# Shaping a minibinder for a TraR/DksA family regulator

The target is a TraR/DksA family transcriptional regulator from Actinomycetes, or possibly one domain of it.

Target sequence: MPDFERFRIMLEEERQRKVALLPSLRADIASANSARQDSNVDDEHDPEGATIAFELSQASALLKQSSAGLDQVEAALARLAAGTYGSCAVCGEAIAEGRLEARPWTPYCINHAAAGRQ

The site is mostly helical, drawing on target residues from L21 to A35 and P47 to S66, plus loop residues E44 and H45.

The 69-residue binder starts as: SNPESLADYFNRPEVKRILDLPKNKAAADRMRKLAERYEALGLPLSSLSEEQRRAMDRVLRKFKEAASQ

Here is the predicted structure of the unmutated complex.
């Protein structure tokens, strides 16, 4: 029986990092919105306004990306609990151990990586 | 090898010169804090979408314009 314990540890650590980071991203969005409302700046003519608008755009994108990453990690942990981790979701072949070392959250072997955008 | 980080990009001489202008200090501080978040998430400069990269370039252009006033 394959021993996936090291990958479970990697995934748990990644989950903890993402869970801890999401509130700070939400706080950044709230802070930037407050700064924009208080400053009455136009982002087309003022570097402060342009920077605040950029910060909102980036923090929102990072929040979306981190939430999607957390979903992937939680799905991988669920596969560990269900006993299906390490098998390609498309073909059932074993996922190469080197691939899991780089991408412990992947449900796909290298041959099917494009099927799920990973 | 490590891909270029956002912090590495901000340290390119042509970008650093613009960010270090005194008129831009508050805005540059915000940009550098963003680079710290990207580092914490393990996200390189190449993780920016085309839209995000264009938005960053627009901000840097505004930094240049403010410096000429």
């Amino acid at each position: 029986m394959p021993d996936f314990e090291r990958f479970r540890i990697m995934l748990e650590e990644e989950r903890q990092r993402k869970v801890a980071l999401l509130p700070s991203l939400r706080a950044d969005i709230a802070s930037a919105n407050s700064a924009r409302q208080d400053s009455n700046v136009d982002d087309e003519h003022d570097p402060e306004g342009a920077t605040i608008a950029f910060e909102l755009s980036q923090a929102s994108a990072l929040l979306k990306q981190s939430s999607a990453g957390l979903d992937q990690v939680e799905a991988a942990l669920a596969r560990l609990a269900a006993g299906t981790y390490g098998s390609c979701a498309v073909c059932g072949e074993a996922i190469a151990e080197g691939r899991l070392e780089a991408r412990p959250w992947t449900p796909y072997c290298i041959n099917h990586a494009a099927a799920g955008r990973q | 090898s490590n891909p270029e980080s956002l912090a590495d990009y901000f340290n390119r001489p042509e970008v650093k010169r613009i960010l270090d202008l005194p008129k831009n200090k508050a805005a540059a501080d915000r940009m550098r804090k963003l680079a710290e978040r990207y580092e914490a998430l393990g996200l390189p400069l190449s993780s920016l979408s085309e839209e995000q990269r264009r938005a960053m370039d627009r901000v840097l252009r505004k930094f240049k314009e403010a410096a000429s006033q």

All structures and outcomes here come from computer predictions, not measurements. Each round makes swaps in the parent sequence, the best binder so far. Residues belong to the binder unless marked as the target's.

## Helix 3 and its surroundings

Problem 1: The starting binder has no reliable placement on the target, so its contacts are unknown. What do R30Q and Y38L in helix 3 do alongside A55I in helix 4?

Solution: The variant comes out behind in the prediction. It also lacks a reliable placement, so no contact explains why.

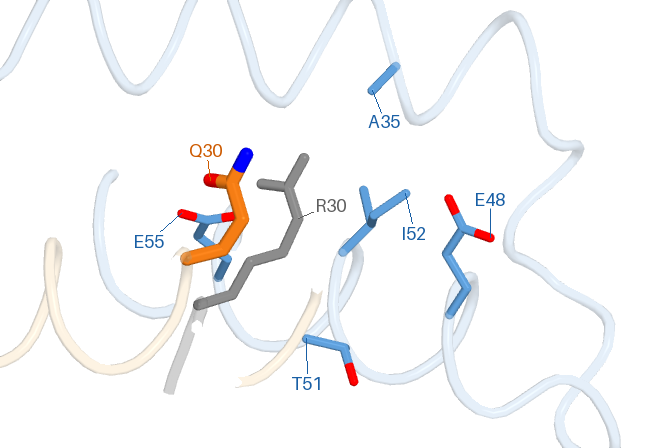
R30Q near target T51, I52 and E55, with the old side chain gray, the new one orange and target residues blue. Each close-up shows one of several predicted models, with close polar atoms joined by dashes; the discussion ignores those that don't recur across predictions.

Problem 2: What if helix 3 takes A27H, L34P and L41P?

Solution: The predicted effect is negative. Docking stays uncertain, and the prolines may disrupt the helix's backbone hydrogen bonds.

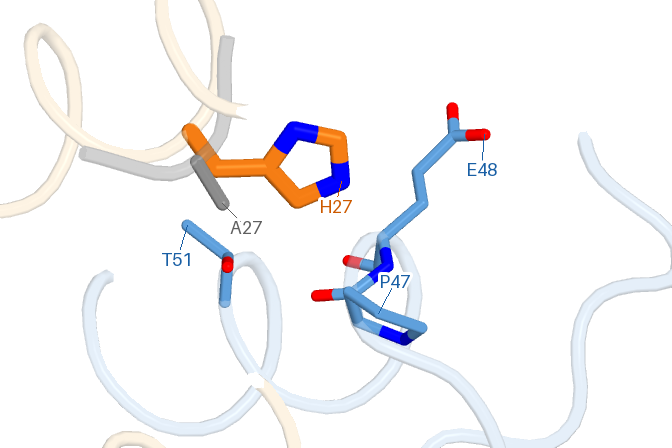
A27H near target P47, E48 and T51.

Problem 3: How does N2P fare in the N-terminal loop?

Solution: It is predicted to be tolerated, but is not kept. P2 makes no lasting target contact.

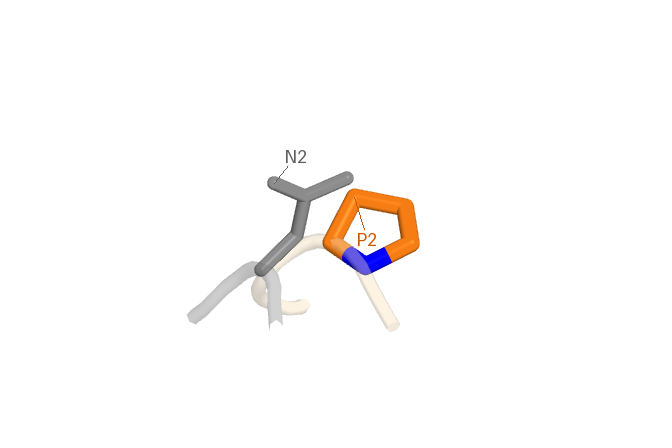
N2P, with no target residue close enough to show.

Problem 4: What about N24D in a loop, R30A in helix 3 and M56F in helix 4?

Solution: Together they are predicted to be damaging. With no dependable binding mode, the cause is unclear.

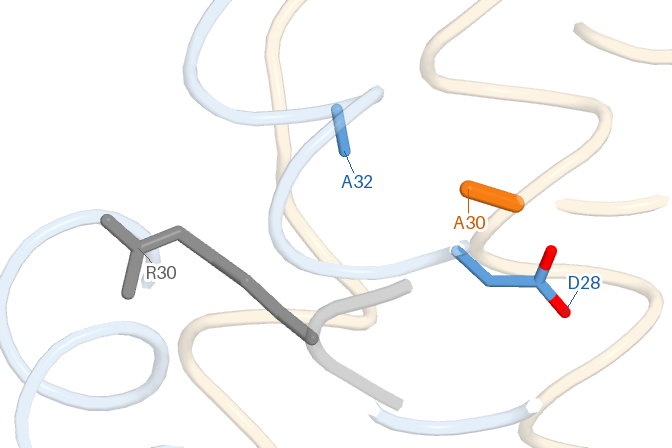
R30A near target D28 and A32, with the old binder overlaid on the new pose.

Problem 5: How does helix 3 respond to A26L and R30H?

Solution: The pair comes out behind in the prediction, still without a settled position. Histidine gives up most of arginine's charge, but either swap could be responsible.

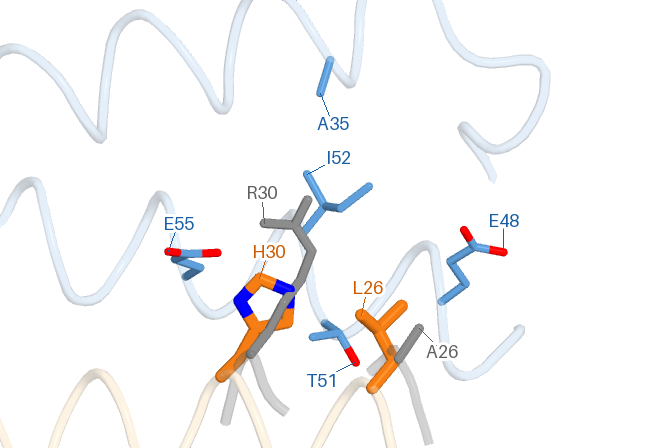
R30H and A26L near target T51, I52 and E55.

Problem 6: What does A27L, a larger hydrophobic side chain in helix 3, do alone?

Solution: The predicted effect is neutral, and the parent sequence stays. Placement remains unresolved.

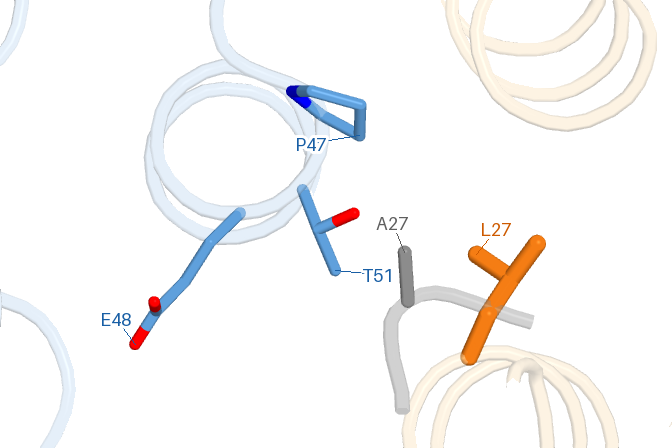
A27L near target P47, E48 and T51.

Problem 7: What if R30H and L41H in helix 3 join V59F in helix 4?

Solution: The predicted effect is negative, with no trustworthy contacts to explain it.

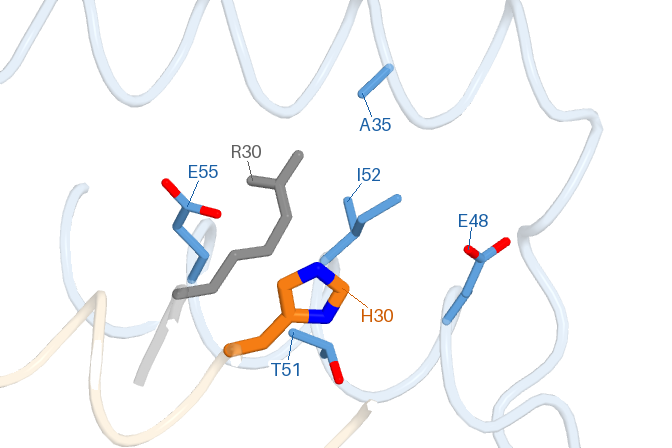
R30H near target T51, I52 and E55.

Problem 8: What follows from L34E, which puts a charge in helix 3?

Solution: It is predicted to be damaging. Docking is still uncertain, but this lone swap suggests that position 34 prefers a hydrophobic side chain.

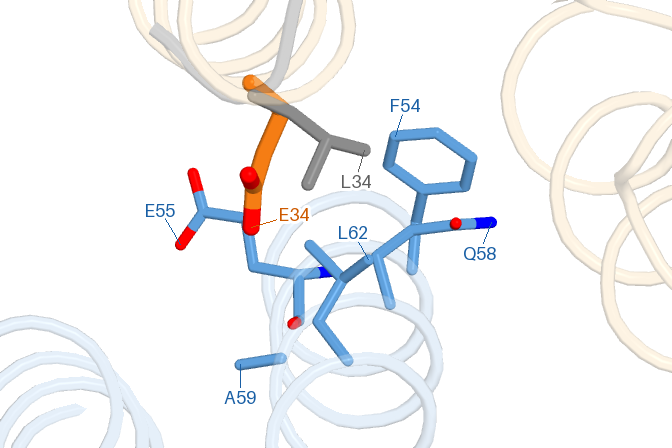
L34E near target F54, E55 and Q58.

## The helices facing target T51 and F54

Problem 9: M56 in helix 4 has no established target partner. What does M56L do?

Solution: It comes out ahead in the prediction and enters the parent sequence. The binder now has a defined placement, with L56 against target F54. Leucine, branched and less flexible than methionine, may sit more steadily on that aromatic ring.

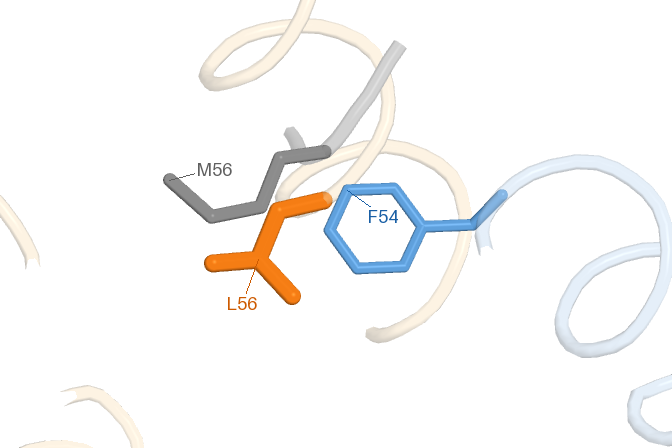
M56L beside target F54.

Problem 10: In helix 3, R30 touches target T51 and I52 and forms a salt bridge with target E55, while R37 pairs with target D28 and hydrogen-bonds to target S24. Q52 in helix 4 hydrogen-bonds to target Q58. What do R30Y, R37Q and Q52T do?

Solution: The predicted effect is strongly negative, and the defined placement disappears. Removing positive charges opposite acidic residues is a plausible cause, though the shorter T52 may contribute.

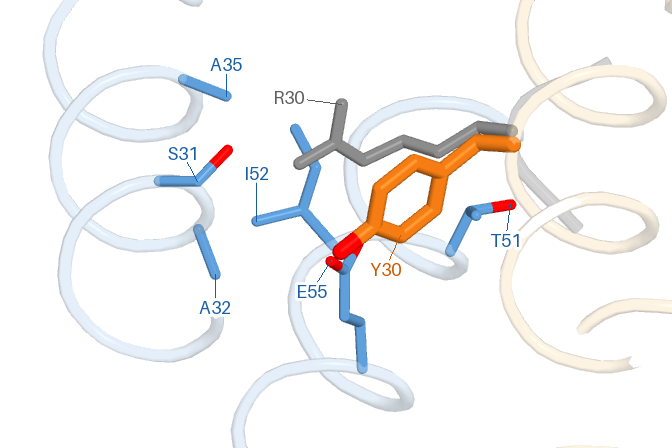
R30Y near target T51, I52 and E55, with the variant overlaid on the earlier design's pose.

Problem 11: In helix 4, E51 has no lasting target contact and F63 rests on target P47. How do E51A and F63L fare?

Solution: They come out far ahead in the prediction, and both are kept. A51 has no steady partner, and L63 still meets target P47. K33 gains a salt bridge to target D28 and A27 moves from target P47 to T51, while L43 leaves target L62 and V59 leaves target A50. The smaller leucine may let the binder reseat, and alanine may stabilize the helix, but their effects cannot be separated.

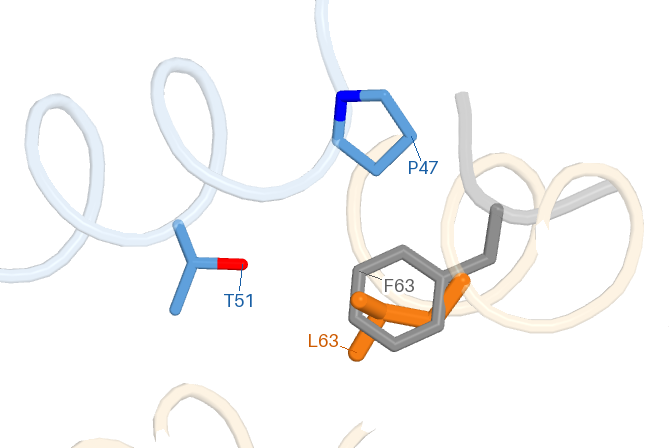
F63L near target P47 and T51.

Problem 12: Loop residue N2 has no steady partner. In helix 4, A55 touches target F54, and V59 touches target T51 and F54. What comes of N2P, A55Q and V59I?

Solution: The set is predicted to be severely damaging. P2 stays unengaged, Q55 and I59 keep the old contacts, and I59 reaches target A50 as K62 loses it. Crowding is possible, but no swap is isolated.

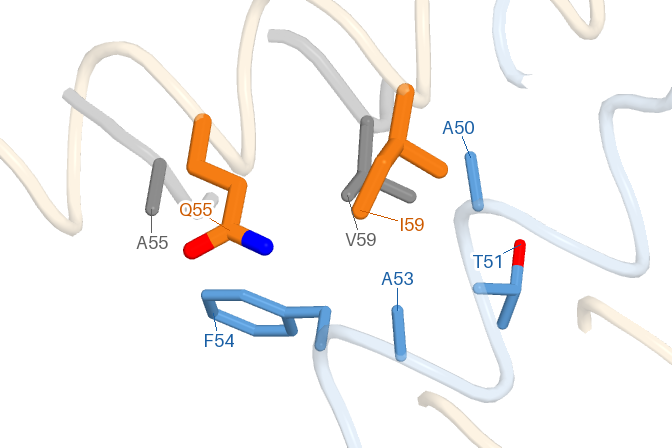
V59I and A55Q near target A50, T51 and F54.

Problem 13: What if A55Q, beside target F54, comes with A7K at a helix 1 position lacking target contacts?

Solution: This pair falls far behind in the prediction. K7 finds no partner, Q55 retains target F54, and V59 adds target A50. These contacts do not explain the drop.

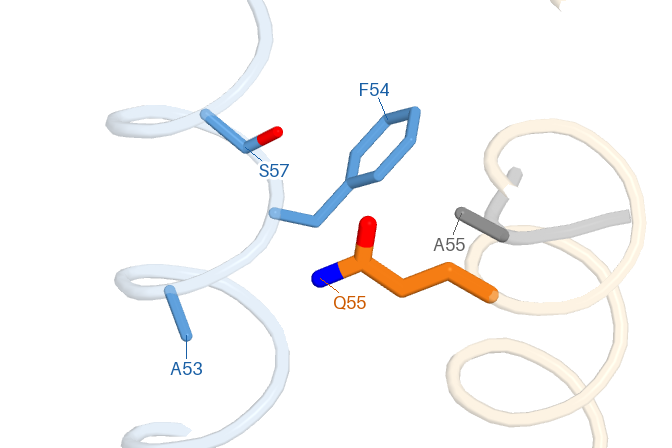
A55Q near target A53, F54 and S57.

Problem 14: V59 lies against target T51 and F54. What does V59Y do alone?

Solution: It is predicted to be highly damaging. The binder no longer docks reliably, probably because tyrosine's ring is too bulky for this space.

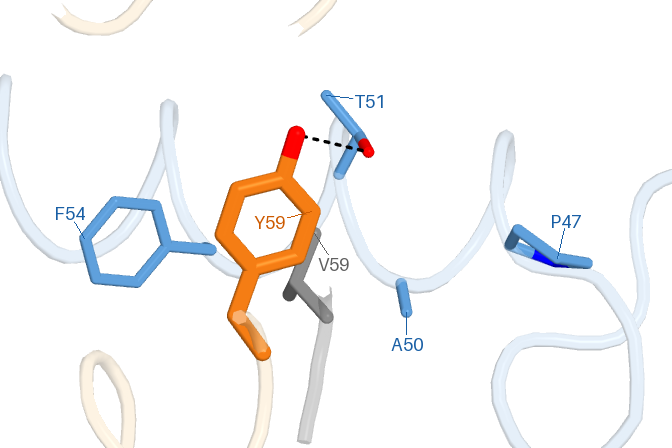
V59Y near target P47, A50, T51 and F54.

## The edge at target L21 and L62, and the central patch

Problem 15: L41 in helix 3 touches target L21 and L62, and A55 touches target F54. What happens with L41A and A55Q?

Solution: They are predicted to be tolerated, leaving the parent sequence unchanged. A41 keeps only target L62, Q55 keeps target F54, and A40 loses target L21. New contacts from R37 to target S24 and V59 to target A50 may compensate.

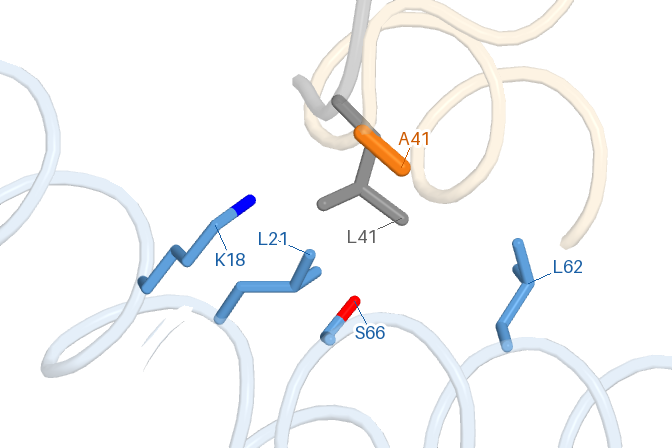
L41A near target L21, L62 and S66.

Problem 16: L34 in helix 3 meets target F54 and Q58, and L56 in helix 4 shares that ring. What do L34V and L56G do?

Solution: The predicted effect is sharply negative. V34 keeps its partners and adds target E55, but G56 only grazes target F54. V59 gains target A50, while A40 loses target L21 and A66 loses target P47. Glycine probably leaves a gap and loosens the helix, though valine may share the blame.

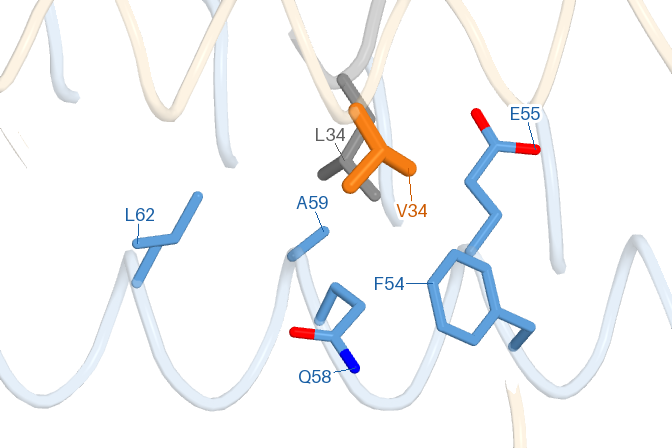
L34V near target F54, E55 and Q58.

Problem 17: R17 in helix 2 has no steady partner, L41 touches target L21 and L62, and V59 touches target T51 and F54. How do R17E, L41A and V59I fare?

Solution: They come out about level in the prediction and are not kept. E17 stays unengaged, A41 only brushes the target, and I59 lies on target A50 and F54. Again A40 loses target L21 and R37 gains packing against target S24. Isoleucine apparently can fit at 59, depending on the accompanying swaps.

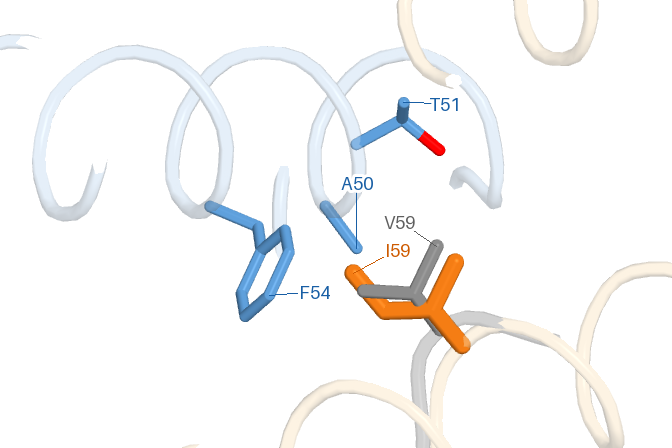
V59I near target A50, T51 and F54.

Problem 18: With N2 unengaged, L41 on target L21 and L62, and A55 on target F54, what do N2P, L41A and A55Q do together?

Solution: The combination is predicted to be advantageous, and all three are kept. A41 retains target L62, and Q55 stays on target F54 while hydrogen-bonding to target Q58. L34 gains target A59, and R37 settles against target L21 and S24. A40, V59 and K62 lose their packing with target L21, F54 and A50, respectively. The smaller A41 may make room for R37. Only N2P separates this from round 15, yet P2 has no steady target contact, so its role is unexplained.

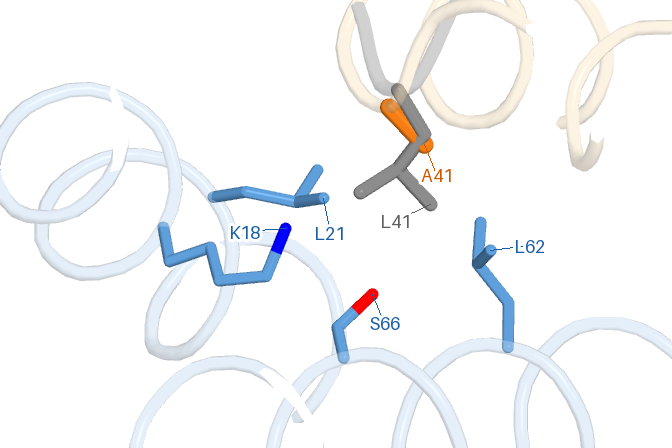
L41A near target K18, L21 and L62.

Problem 19: V59 now only skims target A50, T51 and F54. What does V59A do?

Solution: It comes out far behind in the prediction. A59 sits against target A50 and T51, R30 gains a salt bridge to target E48, and Q55 hydrogen-bonds to target S57. However, Y38 loses its hydrogen bond to the target Q58 backbone, and L45 leaves target L62 and Q65. Valine may be a spacer that keeps those distant contacts aligned.

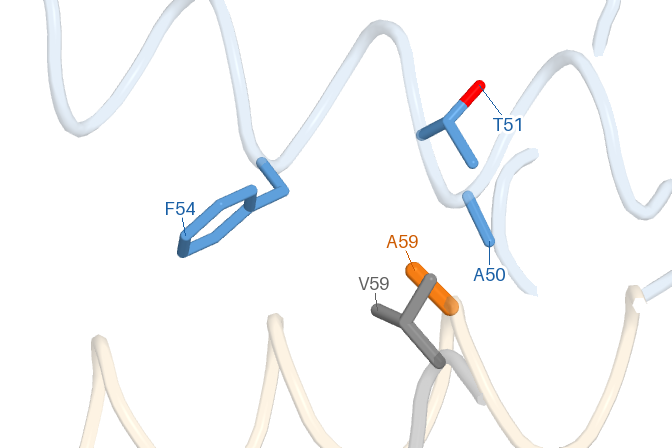
V59A near target A50, T51 and F54.

## The whole interface

The best design, from round 18, carries N2P, L41A, E51A, A55Q, M56L and F63L, and comes out far ahead of the start in the prediction.

Final sequence: SPPESLADYFNRPEVKRILDLPKNKAAADRMRKLAERYEAAGLPLSSLSEAQRRQLDRVLRKLKEAASQ

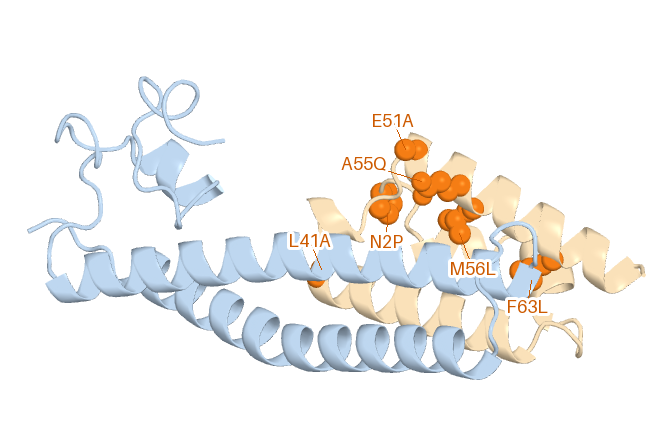
The final complex, with the target pale blue, the binder pale orange and side chains changed from the start as orange spheres.

The predictions favor a hydrophobic center, with M31, L34 and L56 around target F54. Leucine at 56 has the clearest individual support. Around that center, they favor positive side chains opposite acidic ones: R30 for target E55, and K33 and R37 for target D28. Y38, Q52 and Q55 supply hydrogen bonds to target Q58, while A41 and L45 cover target L62, and K62 and A66 cover target P47.

A51 and L63 are favored as a pair, and A41 and Q55 alongside P2. Both rounds with Q55 but without A41 fare poorly. Position 59 favors a medium, branched side chain, with valine the safest choice. The predictions argue against tyrosine or alanine there and glutamate at 34, and, on evidence from combined swaps, against prolines in helix 3, glycine at 56 and removing the interface arginines.